# Nanobody variants against an MmpS family protein

The target is the MmpS family transport accessory protein from Nocardia rhamnosiphila.

Target sequence: MVAGIANEGGEDADREVAVSYEVEGTAGEVSITYLGHDLGMARETAAGLPWRRDVLIESFGTMVSLIAVNDGEGGEVTCRILIGGRLVSEQTSTGPYASAGCSGAAGGE

Starting nanobody, numbered sequentially along the chain: QVQLVESGGGLVQAGGSLRLSCAASGSIFSLEWVGWYRQAPGKQREVVATSNSGGRTKYADSVKGRFTISRDNDKNTVDLQMNNLKPEDTADYYCRANVLLRNFIYIDYWGQGTQVTVSS

In silico complex, binder last:
Amino acid sequence: MVAGIANEGGEDADREVAVSYEVEGTAGEVSITYLGHDLGMARETAAGLPWRRDVLIESFGTMVSLIAVNDGEGGEVTCRILIGGRLVSEQTSTGPYASAGCSGAAGGE
Amino acid sequence: QVQLVESGGGLVQAGGSLRLSCAASGSIFSLEWVGWYRQAPGKQREVVATSNSGGRTKYADSVKGRFTISRDNDKNTVDLQMNNLKPEDTADYYCRANVLLRNFIYIDYWGQGTQVTVSS
């Protein structure tokens, strides 16, 4: 029985891993890059905070990542990655063009 | 290991042009945010031009219309075209990049700098 991947194999679970990306803080303009579904990098500019995206990662053990860059005049930016609801990475940065980067392994620790 | 190496600085007369280049080497998956900074003698380092992860560029007011930042994500290079140079553009110029490494860790890197001198 294999959990997490829906399109392969059989009746048993695929090894999909639920990943939540969060960015919050007082920064007014943020550029965000994260590992999206199908393992491509997704990029969102001029994002307003708080920001959240939930993805299913179909390759168990994949390293997921999230970077938030303050494109604006100042303030604080905090990134978080949650895997299966559990916080696995959190970083805070302050100031113009400061960056907060988060990473974690999907599922495997 | 990742290195950012600037080149293209030098002495130029006012009104002239220079093109600075910043080459990133190492185990790089992508350059995300990139920027050029400068520091004149006795002054604090200031941002000159930036390109965010979506390609949006921003410029300091003092260089708008004269400087252009560009990048080549296939070659991992970041350039700064500087036209109509003025003596007040004299400074050490630094490349900064937020780099996604092949192990999917984000790290900020700075180059060592290249000097631009604009004579009147």

All structures and binding outcomes described here are computed, and none is measured.

## Trial 1: N52K

Following N52K, the complex is predicted to be less stable. In the starting design, N52 in CDR2 hydrogen-bonds to target S31 and D71. The lysine variant cannot be placed reliably, but the loss suggests that a short amide suits this polar spot better than a long cation, despite the nearby aspartate.

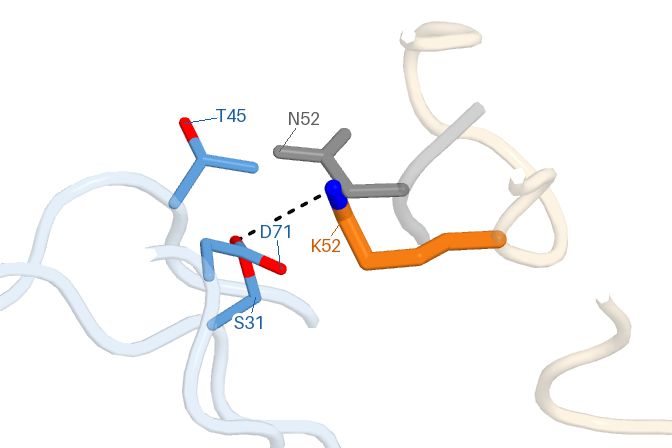
N52K beside target S31, T45 and D71, with the old side chain gray, the new one orange and target residues blue. Each close-up shows one of several predicted models, with close polar atoms joined by dashes; the text counts only contacts that most of the models share.

## Trial 2: R56K

Per the model, R56K probably leaves recognition of the target intact. Arginine and lysine at this CDR2 position both form a salt bridge with target E29, so the positive charge seems to matter more than the group carrying it. The current lead keeps R56.

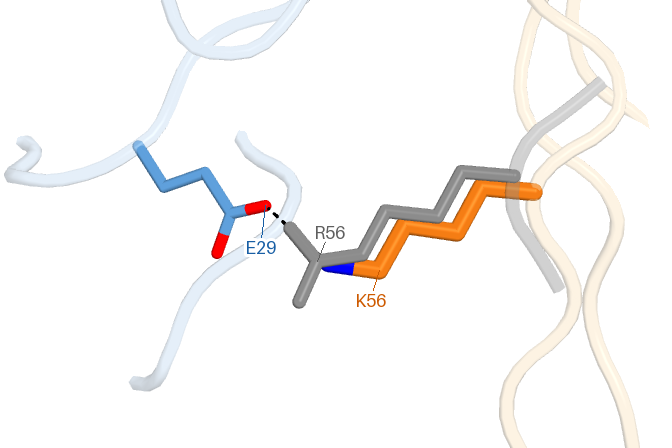
R56K beside target E29.

## Trial 3: N98W

Against the target, the N98W variant is expected to perform worse than the current lead. N98 in CDR3 rests against target I67. An indole may be too large for that space, although the variant's binding geometry is too uncertain to show a clash.

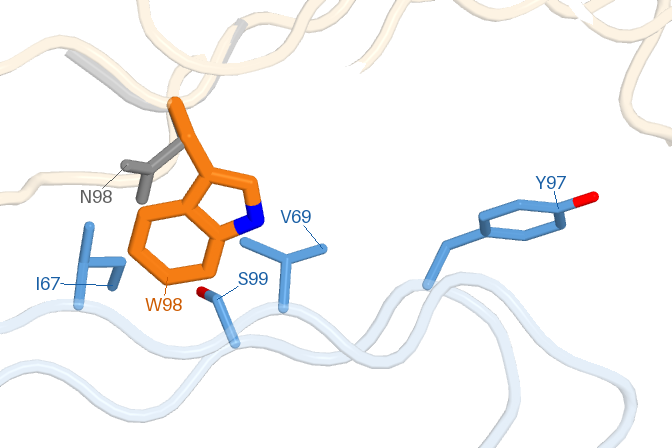
N98W laid onto the earlier pose, with target I67, V69, Y97 and S99.

## Trial 4: F104G

Variant F104G has lower predicted affinity than the current lead. The F104 ring in CDR3 lies against target M63, and no dependable pose emerges without it. Glycine removes hydrophobic surface and loosens the backbone, and either could be costly.

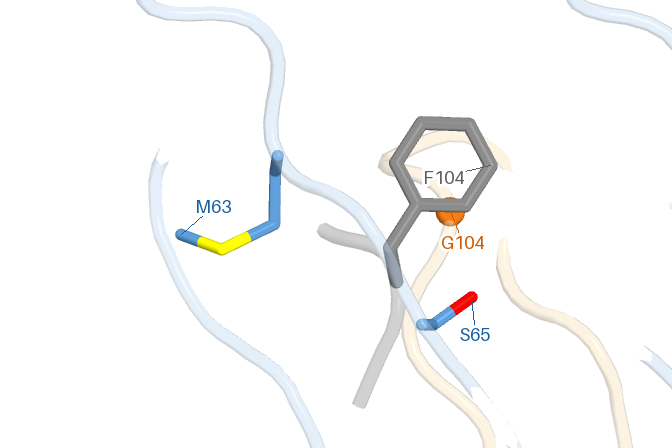
F104G with target M63 and S65.

## Trial 5: N52F and R96K

Against the current lead, N52F with R96K likely loses on modelled binding. N52 hydrogen-bonds to target S31 and D71, and R96 in CDR3 to the backbone of target Y97. Phenylalanine cannot make the amide's bonds, and lysine has less reach than arginine. With the pose unresolved, neither mutation can be blamed alone.

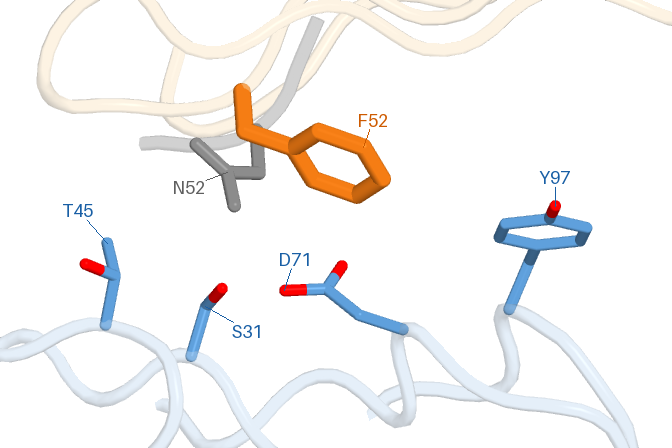
N52F laid onto the earlier pose, with target S31, T45, D71 and Y97.

## Trial 6: L100H

Following L100H, the computed complex is less stable. L100 in CDR3 makes a hydrophobic contact with target M41. A polar imidazole is plausibly a poorer partner for methionine, though where the histidine settles is unclear.

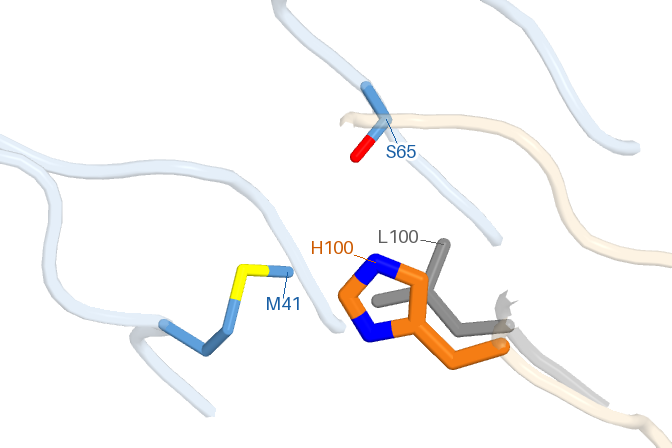
L100H laid onto the earlier pose, with target M41 and S65.

## Trial 7: S53T

The model suggests that S53T leaves recognition about the same. S53 in CDR2 only grazes target S31, T33, R43 and T45. Threonine keeps the hydroxyl and leans against target R43, with no evident benefit, so serine stays.

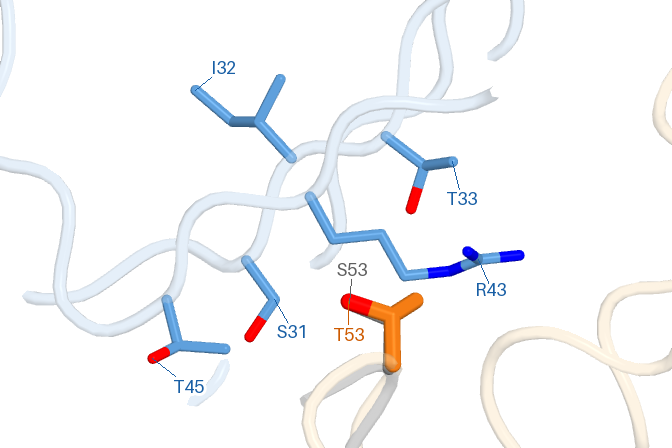
S53T among target S31, I32, T33, R43 and T45.

## Trial 8: S53E

The S53E variant is predicted to perform worse than the current lead. With target R43 so near the serine, a new salt bridge looks possible, but the variant finds no convincing orientation. Binder E32 already pairs with that arginine, and a second long, acidic side chain may be hard to accommodate.

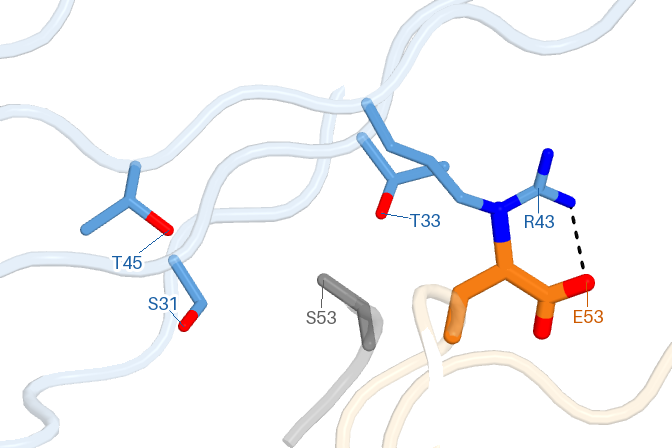
S53E with target S31, T33, R43 and T45.

## Trial 9: Y106L

Variant Y106L has higher predicted affinity and replaces the starting design as the current lead. Y106 in CDR3 lies across target S65, L66 and I67, whereas leucine contacts only I67. Binder F104 picks up target L35, while the hydrogen bonds from binder E32 to target T33 and from binder N52 to target D71 disappear. The loop may settle more comfortably, but these contacts do not clearly explain the gain.

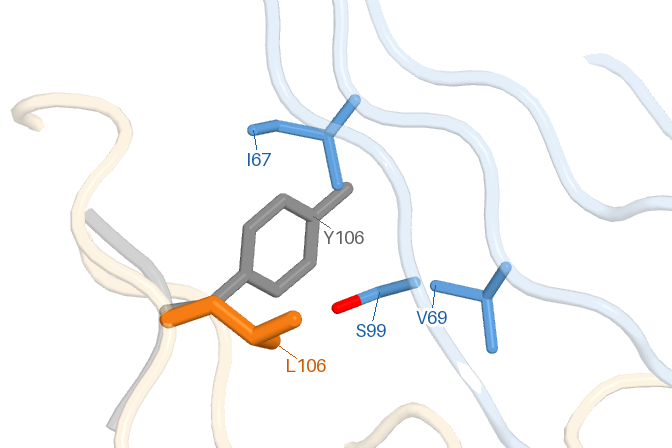
Y106L with target I67, V69 and S99, the old binder laid onto the new pose.

## Trial 10: L101I

Against the current lead, L101I likely ties on predicted binding. L101 in CDR3 just brushes target M41. Isoleucine makes no persistent contact, while binder L106 now reaches that methionine. Exchanging isomers at the rim seems to matter little, and the mutation is not kept.

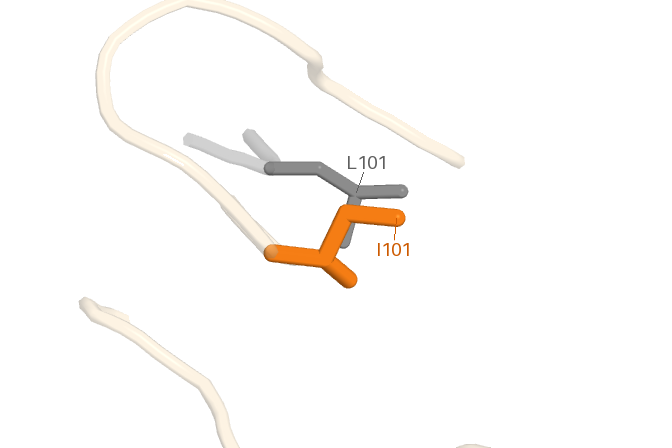
L101I, with no target residue close enough to draw.

## Trial 11: F29Y and L101V

Following F29Y and L101V, the complex is predicted to be less stable. F29 in CDR1 covers target T33, M41 and R43, but tyrosine holds none of these contacts. Valine gives up the light touch on target M41, and binder F104 leaves target L35. The added hydroxyl may be awkward to bury, though its effect cannot be separated from the valine's.

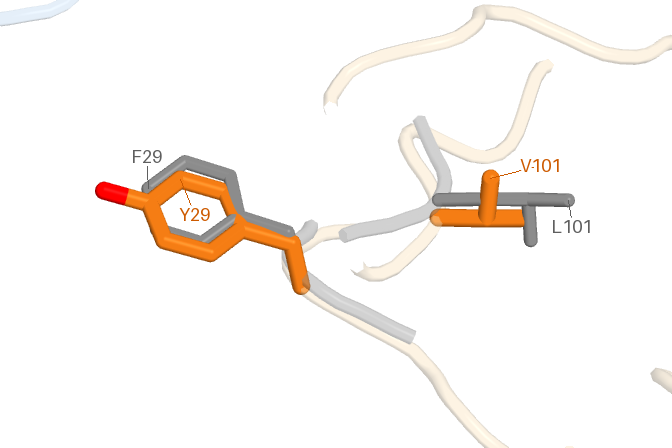
F29Y and L101V, the old binder laid onto the new pose, with no target residue close enough to draw.

## Trial 12: L101F

Per the model, L101F probably enhances recognition, and it joins Y106L in the current lead. Phenylalanine skims target M41 just as leucine does, and binder T50 loses its contact with target Y97. The contacts do not account for the improvement.

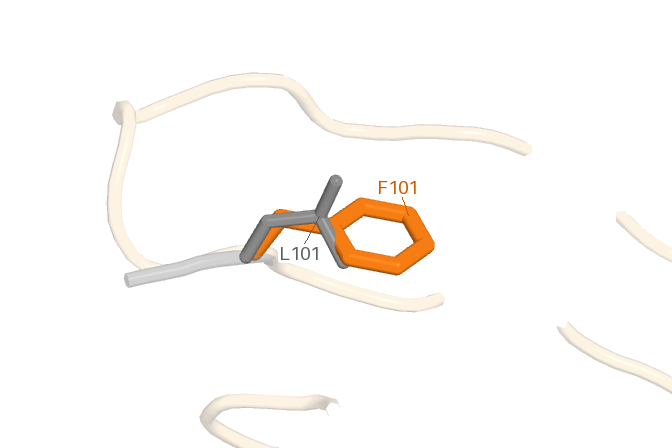
L101F, with no target residue near enough to show.

## Trial 13: L100Y

Against the target, the L100Y variant is expected to perform far worse than the current lead. L100 now sits against target T33, M41 and I67. Tyrosine keeps those partners and adds a hydrogen bond to T33, so lost contacts are not the explanation. Taken with L100H, this suggests that a rigid, polar ring fits here less well than an aliphatic chain.

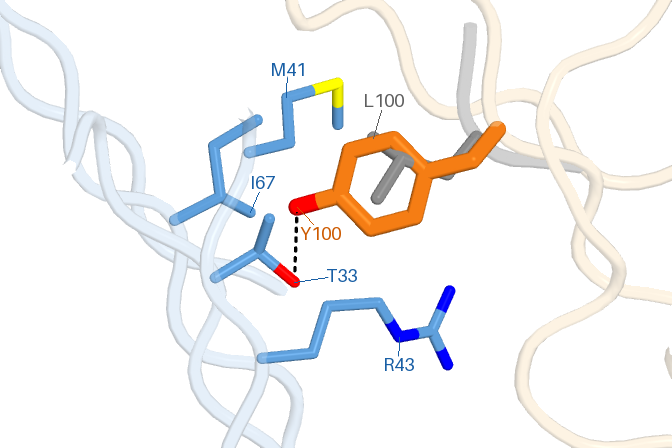
L100Y with target T33, M41, R43 and I67.

## Trial 14: E32Y

Variant E32Y has far lower computed affinity than the current lead. E32 in CDR1 forms a salt bridge with target R43, which a bulky, neutral tyrosine cannot replace. The charge pair is probably an important anchor, although the variant gives no trustworthy structure to inspect.

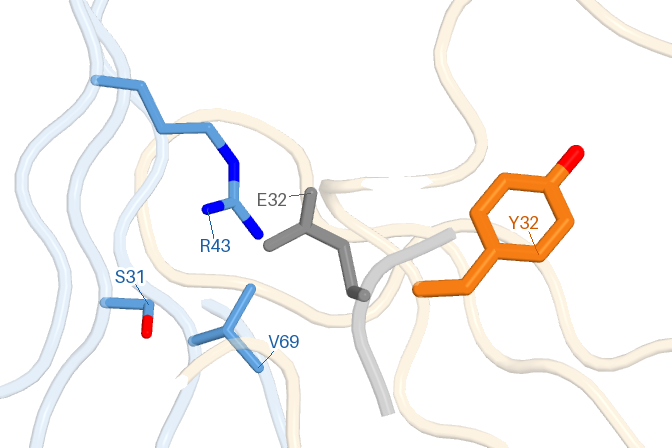
E32Y laid onto the earlier pose, with target S31, R43 and V69.

## Trial 15: R102S and L106Y

R102S with L106Y likely wins on predicted binding by a wide margin, and both enter the current lead. In CDR3, R102 rests on target M41, which serine scarcely reaches. Where L106 contacts only target I67, the restored tyrosine also meets V69 and S99 and hydrogen-bonds to the Y97 backbone. Binder F29 gains target T33, binder E32 gains target V69, and binder W33 bonds to the target N70 backbone, while binder L100 loses target M41.

Y106 thus sits differently than in the starting design, where leucine improves on it. Its value may depend on the surrounding loop, now carrying F101 and S102, but this trial isolates neither mutation.

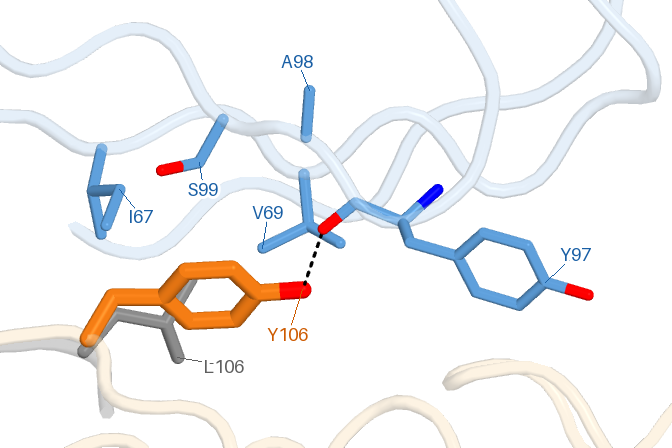
L106Y with target I67, V69, Y97, A98 and S99.

## Trial 16: F104L and Y106F

Following F104L and Y106F, the modelled complex is far less stable, and the pose shifts. F104 spans target T33, Y34, L35, M41, S65 and I67, whereas leucine contacts L35 and M63 and makes a backbone hydrogen bond to S65. Lacking the hydroxyl, F106 loses the bond to target Y97 and moves onto T33, S65, L66 and I67.

Binder F29 also leaves target T33 and M41, and new contacts from binder E32, W33 and V47 do not compensate. The large ring and the hydroxyl may both help hold the pose.

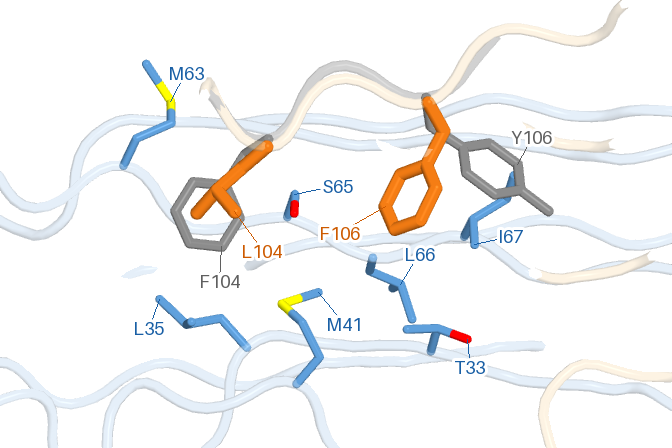
F104L and Y106F with target T33, L35, M41, M63 and S65 to I67, the old binder laid onto the new pose.

## Trial 17: L100A and F104V

Per the model, L100A with F104V probably impairs recognition severely. L100 and F104 share target T33 and I67, with the ring extending over the neighbouring strand surface. The variant's placement is uncertain, but shortening both side chains presumably leaves that patch poorly covered. The current lead stands.

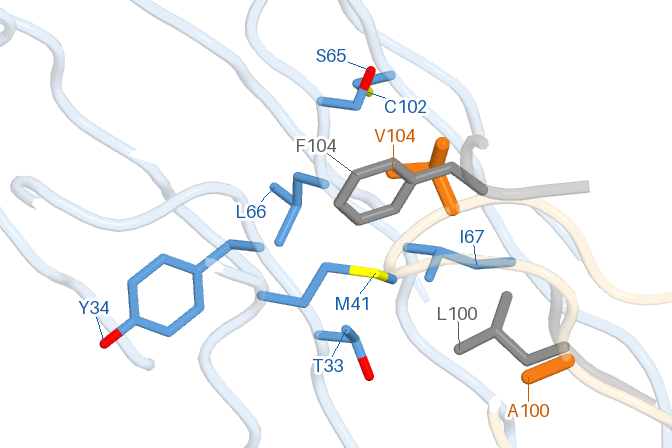
L100A and F104V laid onto the earlier pose, with target residues including T33, Y34, M41 and I67.

## The best design

The best design comes from trial 15 and is predicted to bind far better than the start. With Y106 restored, it differs only by L101F and R102S.

Final sequence: QVQLVESGGGLVQAGGSLRLSCAASGSIFSLEWVGWYRQAPGKQREVVATSNSGGRTKYADSVKGRFTISRDNDKNTVDLQMNNLKPEDTADYYCRANVLFSNFIYIDYWGQGTQVTVSS

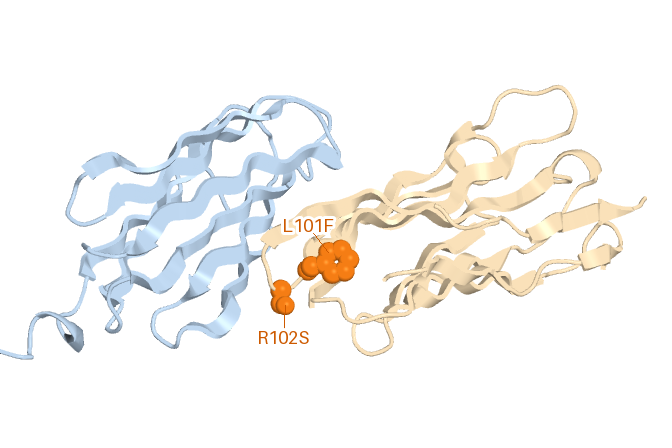
The final complex, with the target pale blue, the binder pale orange and the side chains that differ from the start as orange spheres.

## What this target wants

The predictions favor hydrophobic cover over the target's strands around T33, L35, M41 and I67, supplied by binder F29, L100 and F104. In the final loop they favor tyrosine at 106, reaching the target Y97 backbone. Binder F101 and S102 hardly contact the target, so their joint benefit is probably indirect.

Around this core, they favor an acid at binder 32 facing target R43, and a base at binder 56 facing target E29, with lysine tolerated in place of arginine. Small polar residues suit binder 52 and 53 beside target D71, and binder 98 beside target Y97. Binder W33, against target N70, D71 and Y97, and binder K58, paired with target E73, complete the modelled interface but are untested.

The predictions disfavor long or bulky replacements at binder 52, 53 and 98, polar rings at 100, smaller side chains at 104, and trading the acid at 32 for an aromatic ring.